An arginine on a helix of adenosylmethionine decarboxylase, lying close to acidic side chains on a neighbouring helix, is the most distinctive residue of this site. The target enzyme comes from Pseudomonadota, and the binder is an antibody Fv.

Target sequence: MNGLHLIADLYGCRAASPVLIDCEHLETLCVEECRDAGLTPLGAYFYQFRDENGAPAGVTGTVVLAESHLAIHTWPETGDVTLDVYVCNFSRDNGDCARQVYARVIAALNPSERVEHEVTRGRLPVEA

Starting design: VH: EVQLVESGGGVVQPGRSLRLSCAASEFTFSDYSMHWVRQAPGKGLEWVALIRFKGYQKYYADSVKGRFTISRDNSKNTLYLQMNSLRAEDTAVYYCARGATTTSSRRNYLDVWGQGTTVTVSS VL: EIVMTQSPAFMSATPGDKVNISCKASQDILNFLNWYQQKPGEAAIFIIQEASKLAPGISPRFSGSGYGTDFTLTINNIESEDAAYYFCLQYFLHPRTFGGGTKVEIK

A model of the two together, with the target as the first chain:
């Protein structure tokens, strides 16, 4: 098993659409970018947080992909977002698909600062 | 044979509006993202707008944002471009093109284009 | 937005020549780049996908290469029918952007 895991901590996000606040907008963005990149969404769940007045406050969500996932969490009050995109048993091709989704979602969020990590996951094959 | 046929072009004065249509046939229209691309006389290609499969996500070139609206009617297999507040620099041939499909965006990106419809904006 | 810079803007070739057209992206676009051919008064036709994959029905005289920021369209053994404008397109991010185009003439 080997996987590509793209991880971002995003700060000061100034998205042009209400994707930090509204779960339906965020879900549509994430699911459609995954499809456009050539990944296969199998399901999604995006939860709408609300403040004490019942107003939308933030979103946590995941897109289930064949042997992979996207996860995202938003804090509209600070403009903070955490994003991760993971693909198992990656080739260059599906790795590039994951990188495209990751880049497009971050661009839509429009952060002022980001901290990114890329991790290769799983046990590597024995040297041949 | 897959076909895209644009219509609705014409000569208009600056500040006026036009609505372009693109009729699609011989493929499952609702499975594709759709695009508008334009070409000013003697100039290169300019990507204008796209709309995703269900019409939820739309993207625009900066040069037309706020003035143009892309839309689609999947029941009629038709793509639209509403062009408001037209300017002389909007003078071009407007092409519709099909983009990503629900099964693979990397193979069929802008693979079929229409023949174009001409928009002339002059006083 | 991602700026795509094509060079040269214009070239003249003799039948049988090998022609190279350059396209440079203002940022890393991986392999999310297509090439198109447009003859005067016509819609563009798609010739290369994913930087290097020949489109169905396109002559194998055309080839593409590159990854990241620097891309090349190559026309081997150029023929008079290849006289056209050639455009690269990036589709890595929104908005999509074309290169400025390269006009190829055959003498």
């Amino acid at each position: 098993m080997n996987g590509l895991h793209l991880i971002a901590d995003l700060y000061g996000c100034r998205a042009a659409s209400p994707v930090l606040i509204d779960c339906e907008h965020l879900e549509t963005l994430c699911v459609e970018e995954c499809r456009d990149a050539g990944l296969t969404p199998l399901g999604a769940y995006f939860y709408q947080f609300r403040d004490e007045n019942g107003a939308p406050a933030g979103v946590t969500g995941t897109v289930v992909l064949a042997e992979s996932h996207l996860a995202i969490h938003t804090w509209p009050e600070t403009g903070d977002v955490t994003l991760d995109v993971y693909v198992c048993n990656f080739s260059r091709d599906n790795g590039d698909c994951a990188r495209q989704v990751y880049a497009r979602v971050i661009a839509a969020l429009n952060p002022s600062e980001r901290v990114e990590h890329e991790v290769t996951r799983g046990r590597l094959p024995v040297e041949a | 044979e897959v076909q895209l046929v644009e219509s609705g072009g014409g000569v208009v004065q600056p500040g006026r509006s036009l609505r372009l249509s693109c009729a699609a046939s011989e493929f499952t229209f609702s499975d594709y993202s759709m695009h508008w691309v334009r070409q000013a006389p003697g100039k290169g290609l300019e990507w204008v707008a796209l709309i995703r499969f269900k019409g939820y996500q739309k993207y625009y070139a900066d040069s037309v944002k706020g003035r143009f609206t892309i839309s689609r009617d999947n029941s009629k297999n038709t793509l639209y471009l509403q062009m408001n507040s037209l300017r002389a620099e909007d003078t071009a041939v407007y092409y519709c093109a099909r983009g990503a499909t629900t099964t693979s965006s990397r193979r069929n990106y802008l693979d079929v284009w229409g023949q174009g419809t001409t928009v002339t904006v002059s006083s | 937005e991602i700026v795509m810079t094509q060079s040269p803007a214009f070239m003249s070739a003799t039948p049988g020549d090998k022609v190279n057209i350059s396209c440079k992206a203002s940022q890393d676009i991986l392999n999310f780049l297509n090439w198109y051919q447009q003859k005067p008064g016509e819609a563009a036709i798609f010739i290369i996908q994913e930087a290097s994959k020949l489109a169905p029905g396109i002559s194998p005289r055309f080839s593409g290469s590159g990854y990241g920021t620097d891309f090349t369209l190559t026309i081997n053994n150029i023929e008079s029918e290849d006289a056209a404008y050639y455009f690269c397109l990036q589709y890595f991010l929104h908005p999509r952007t074309f290169g400025g185009g390269t006009k190829v003439e055959i003498k």

All structures and binding outcomes here are computed, and none has been measured. Numbering is sequential along each chain. Binder residues carry VH or VL, and unprefixed residues belong to the target.

That arginine is R104, and its acidic neighbours are E33 and D36. At the start, CDR-H2 lies along the helix from T28 to D36, while VL covers the helix from D96 to R104.

The first mutant is VH R107->K/VL F32->M. The CDR-H3 arginine has no steady contact, and the CDR-L1 phenylalanine rests on D96 and Q100. Computed binding goes up, making this the running best. Methionine keeps those contacts, lysine hydrogen-bonds to the A37 backbone, and VH Y109 now reaches D36. A better-seated CDR-H3 may be the reason, though neither mutation is tested alone.

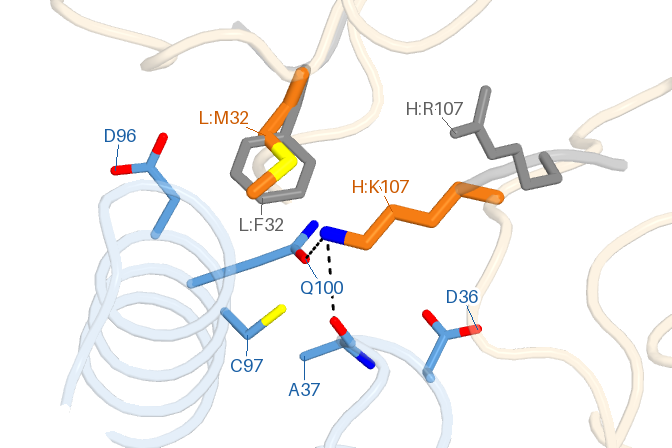
VH R107->K/VL F32->M near A37, D96 and Q100, with old side chains gray, new ones orange and target residues blue. These views use one predicted model apiece and draw its polar contacts as dashes; the description keeps to bonds found in a majority of the models.

VL L93->R replaces a CDR-L3 leucine that lies against A103 and R104. Computed binding falls sharply, and no reliable pose emerges. Arginine probably suits this spot poorly because it trades a hydrophobic contact for a positive charge beside R104.

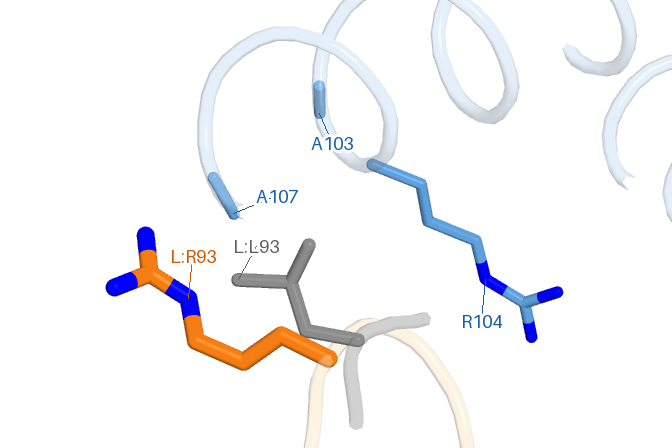
VL L93->R, overlaid on the earlier pose, with A103, R104 and A107.

VH R52->L/VL M32->W/VL R96->K alters the methionine on D96 and Q100 and two arginines near R104. Both form salt bridges with D36, and VH R52 also pairs with E33. Computed binding goes far down, with no dependable pose. Leucine cannot bond to the acids and tryptophan may be too bulky, but their effects cannot be separated.

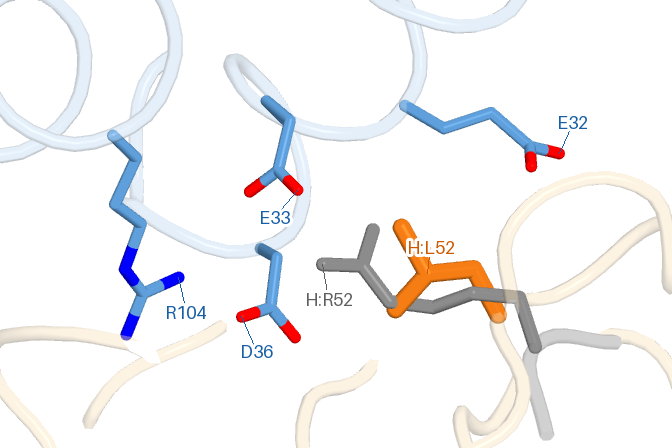
VH R52->L with E32, E33, D36 and R104.

VH Y56->I removes a CDR-H2 tyrosine that hydrogen-bonds to E24 and touches T28. Computed binding holds about level, so the running best stays. Isoleucine still covers T28, suggesting that the bond to E24 adds little.

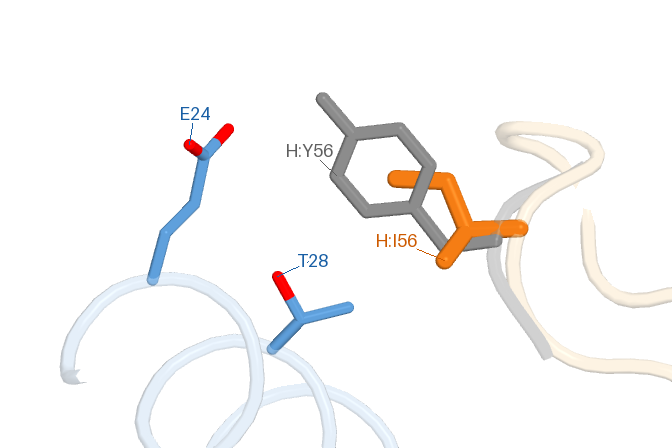
VH Y56->I beside E24 and T28.

In VH K54->Y/VL Y91->S, the original lysine only grazes E32, and the original tyrosine bonds to Q100 and R104 through backbone hydrogen bonds. Computed binding goes down. Those contacts survive, but VH Y109 leaves D36 and VL H94 loses its bond to E33. The ring at VL 91 may help support the surrounding loops.

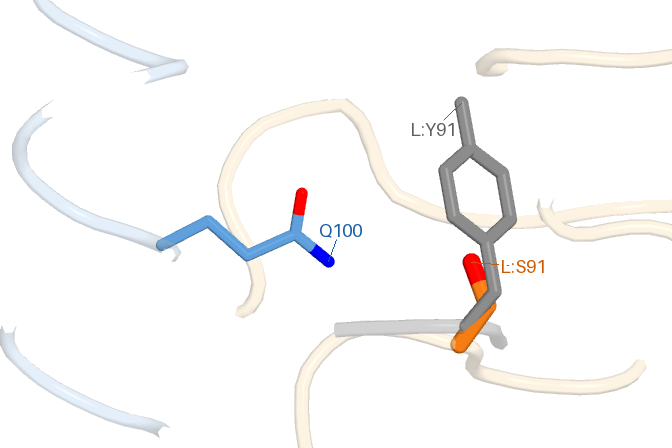
VL Y91->S next to Q100.

Next comes VH Y109->E/VL L30->R/VL F92->L. These residues sit, respectively, on D36, on D96 and R99, and on Q100 and A103. The mutant brings a steep drop in computed binding and cannot be placed with confidence. Glutamate near D36 and arginine near R99 could both meet repulsion, and leucine offers less surface than phenylalanine.

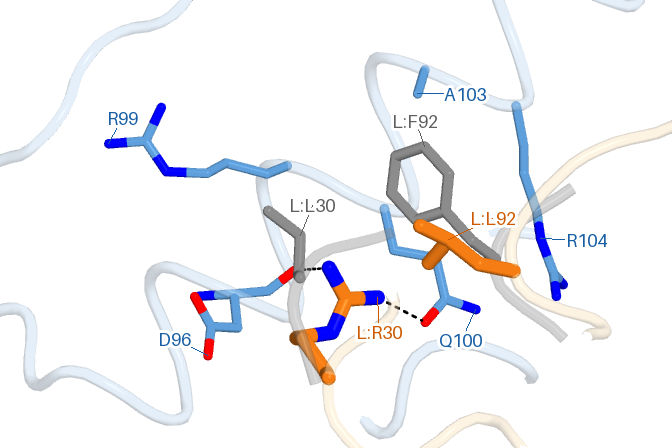
VL F92->L/VL L30->R with D96, R99, Q100, A103 and R104.

VH Y109->K/VL M32->R/VL H94->Q changes the tyrosine on D36, the methionine on D96 and Q100, and a histidine that bonds to E33 and touches R104. Computed binding barely moves, and the mutant is not kept. Lysine and glutamine make little contact, but the new arginine hydrogen-bonds to Q100 and VH R106 pairs with D93. Gains and losses may cancel.

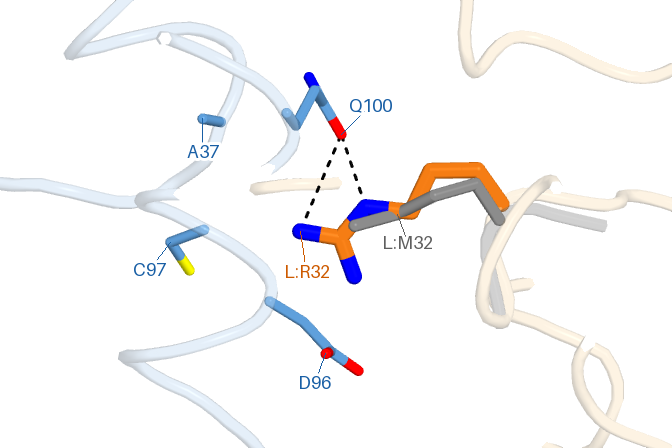
VL M32->R with A37, D96, C97 and Q100.

VH Y59->F/VH K107->V/VL F92->N involves the hydroxyl bonded to E33, the lysine at A37 and the ring on Q100 and A103. Down goes computed binding, by a wide margin, leaving no trustworthy pose. Each mutation removes a bonding group or a packing surface, so any could be responsible.

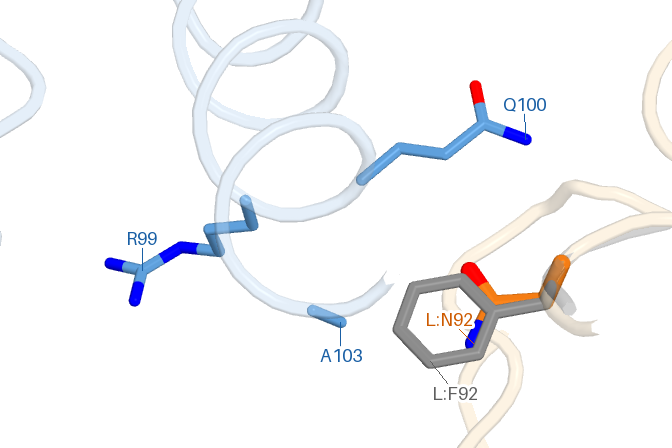
VL F92->N, overlaid on the earlier pose, with R99, Q100 and A103.

VH R52->Y replaces the CDR-H2 arginine that pairs with E33 and D36 close to R104. Computed binding goes up, and this becomes the running best. Tyrosine lies against E32, E33 and D36 and hydrogen-bonds to both E33 and R104. A neutral hydroxyl can serve acid and base alike, and relief from repulsion by R104 plausibly makes up for the lost salt bridges.

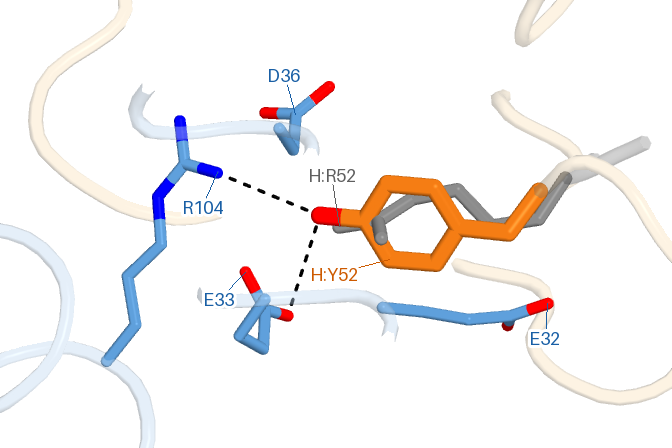
VH R52->Y among E32, E33, D36 and R104.

VH Y52->R/VH Y109->F/VL F92->W reverses that mutation, strips the hydroxyl bonded to D36 and enlarges the ring on Q100 and A103. The result is a large fall in computed binding. Arginine again sits near R104 and VH F109 loses hold of D36, although tryptophan extends to R99. More contact evidently need not mean a better fit.

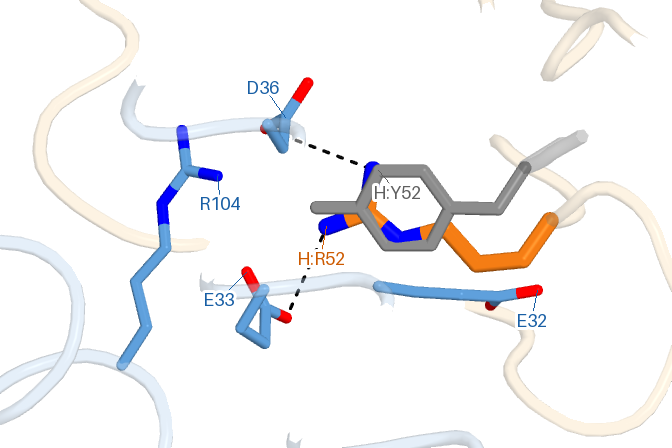
VH Y52->R among E32, E33, D36 and R104.

VH Y52->Q/VH Q57->F/VL F92->L changes the tyrosine linking E33 and R104, a glutamine on T28, L29 and E32, and the ring on Q100 and A103. Computed binding goes down heavily. VH F57 reaches V19 but gives up its hydrogen bonds, VH Q52 holds only E33, and VL L92 no longer covers A103. Thinner packing around R104 is a likely cause.

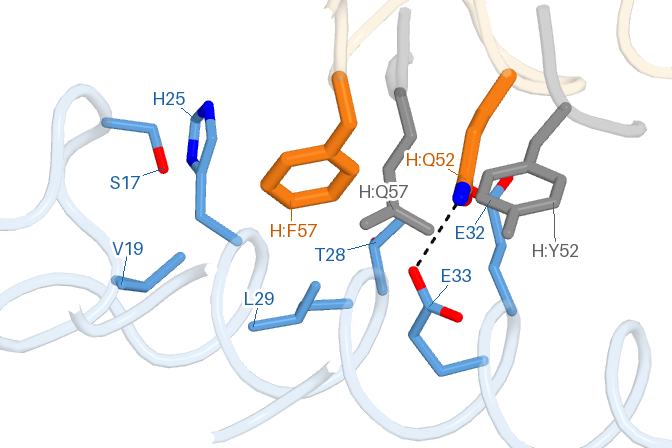
VH Q57->F/VH Y52->Q with V19, T28, L29, E32 and E33.

VH S33->D/VH Y59->H/VH S105->P replaces serines that brush D36 and G38, plus the tyrosine bonded to E33. Here computed binding ends up much lower. Histidine misses E33, aspartate makes no steady contact, and proline only skims A37 and G38. The lost bond, or an added acid near D36, may explain it.

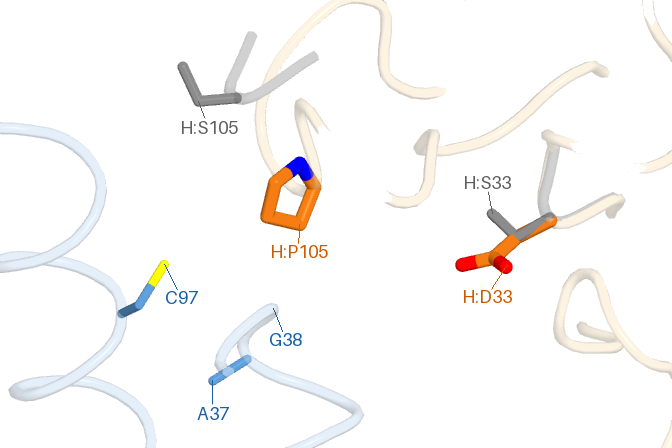
VH S105->P/VH S33->D near A37, G38 and C97, with the old binder overlaid on the new pose.

VH Y52->R/VH Q57->F/VL A55->G revisits the tyrosine at E33 and R104 and the glutamine along T28, adding a CDR-L2 alanine with no steady contact. Computed binding is essentially unchanged, and the running best stands. Arginine pairs with D36, while phenylalanine covers V19, T28 and L29. That hydrophobic patch may offset losing the tyrosine, and neither of these mutations is ruinous in every combination.

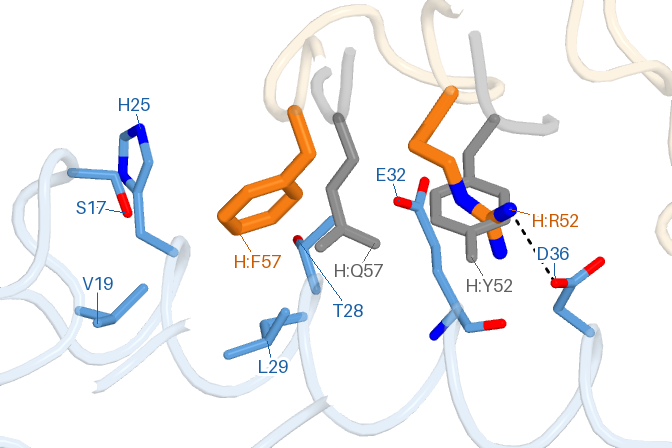
VH Y52->R/VH Q57->F with V19, T28, L29, E32 and D36.

In VH F53->A/VL N31->S/VL R96->Y, the phenylalanine starts on E32 and R35, the asparagine is barely in reach of D93 and D96, and the arginine pairs with D36 beside R104. Computed binding goes up, and all three mutations carry forward. Alanine and serine make little or no contact, while tyrosine hydrogen-bonds to R104. This echoes VH R52->Y and suggests less repulsion, although the tyrosine's share is not isolated.

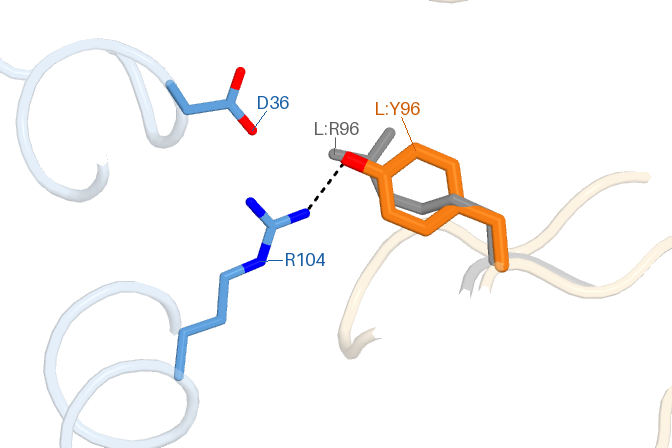
VL R96->Y with D36 and R104.

VL F92->Q/VL L93->D/VL Y96->E alters the CDR-L3 residues covering Q100, A103 and R104. Computed binding plunges, and the pose becomes uncertain. Acids might seem natural partners for R104, but they would also approach E33 and D36, and the hydrophobic cover on A103 would be gone.

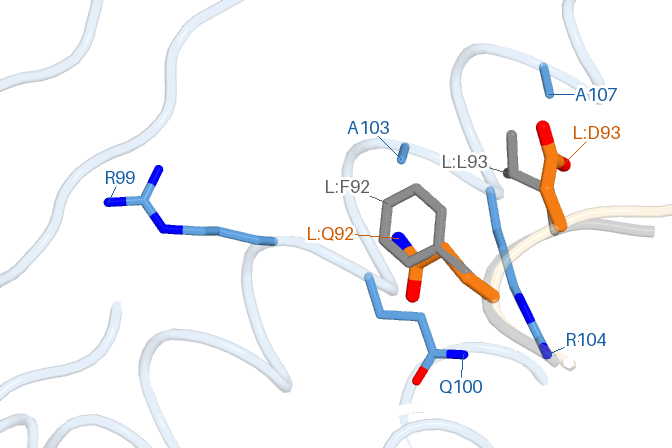
VL F92->Q/VL L93->D, overlaid on the earlier pose, with R99, Q100, A103, R104 and A107.

VH G99->Q/VH Y109->V/VL Y91->F changes a CDR-H3 glycine with no steady contact, the tyrosine on D36, and the tyrosine with backbone bonds to Q100 and R104. Up goes computed binding, giving a new running best. Valine makes no steady contact, but glutamine hydrogen-bonds to D36 and VH T102 settles against it. VL F91 keeps the ring and the backbone bonds. D36 apparently accepts partners from different parts of CDR-H3.

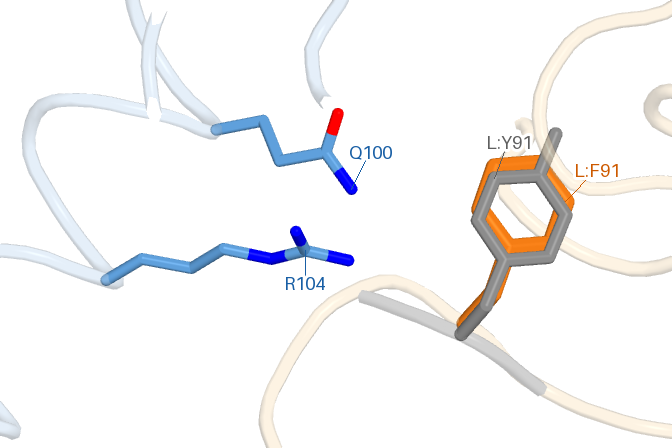
VL Y91->F with Q100 and R104.

This mutant is the best overall, with a confidently modelled interface and computed binding far above the start.

Final design: VH: EVQLVESGGGVVQPGRSLRLSCAASEFTFSDYSMHWVRQAPGKGLEWVALIYAKGYQKYYADSVKGRFTISRDNSKNTLYLQMNSLRAEDTAVYYCARQATTTSSRKNVLDVWGQGTTVTVSS VL: EIVMTQSPAFMSATPGDKVNISCKASQDILSMLNWYQQKPGEAAIFIIQEASKLAPGISPRFSGSGYGTDFTLTINNIESEDAAYYFCLQFFLHPYTFGGGTKVEIK

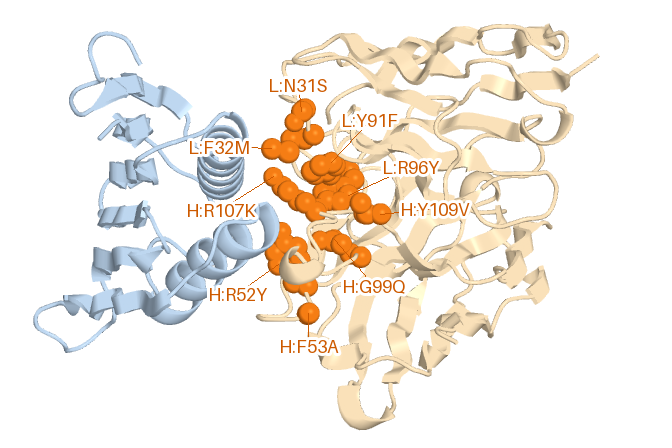
The final complex, with the target pale blue, the binder pale orange and side chains that differ from the start as orange spheres.

The predictions favor neutral hydrogen-bonding side chains around E33, D36 and R104: tyrosines at VH 52, VH 59 and VL 96, with VH Q99 and VH N108 serving D36. They also favor hydrophobic cover along the D96 to R104 helix, from VL L30, VL M32, VL F92 and VL L93, backed by a ring at VL 91. VH K107 reaches A37 and Q100, while VH 56 and VH 109 are more forgiving.

Avoid charge at VL 93, and be wary of adding either charge near R104 and its acidic neighbours. Keep VL F92 and VH Y59 as well: every mutant replacing either has far lower computed binding, although each also carries other mutations.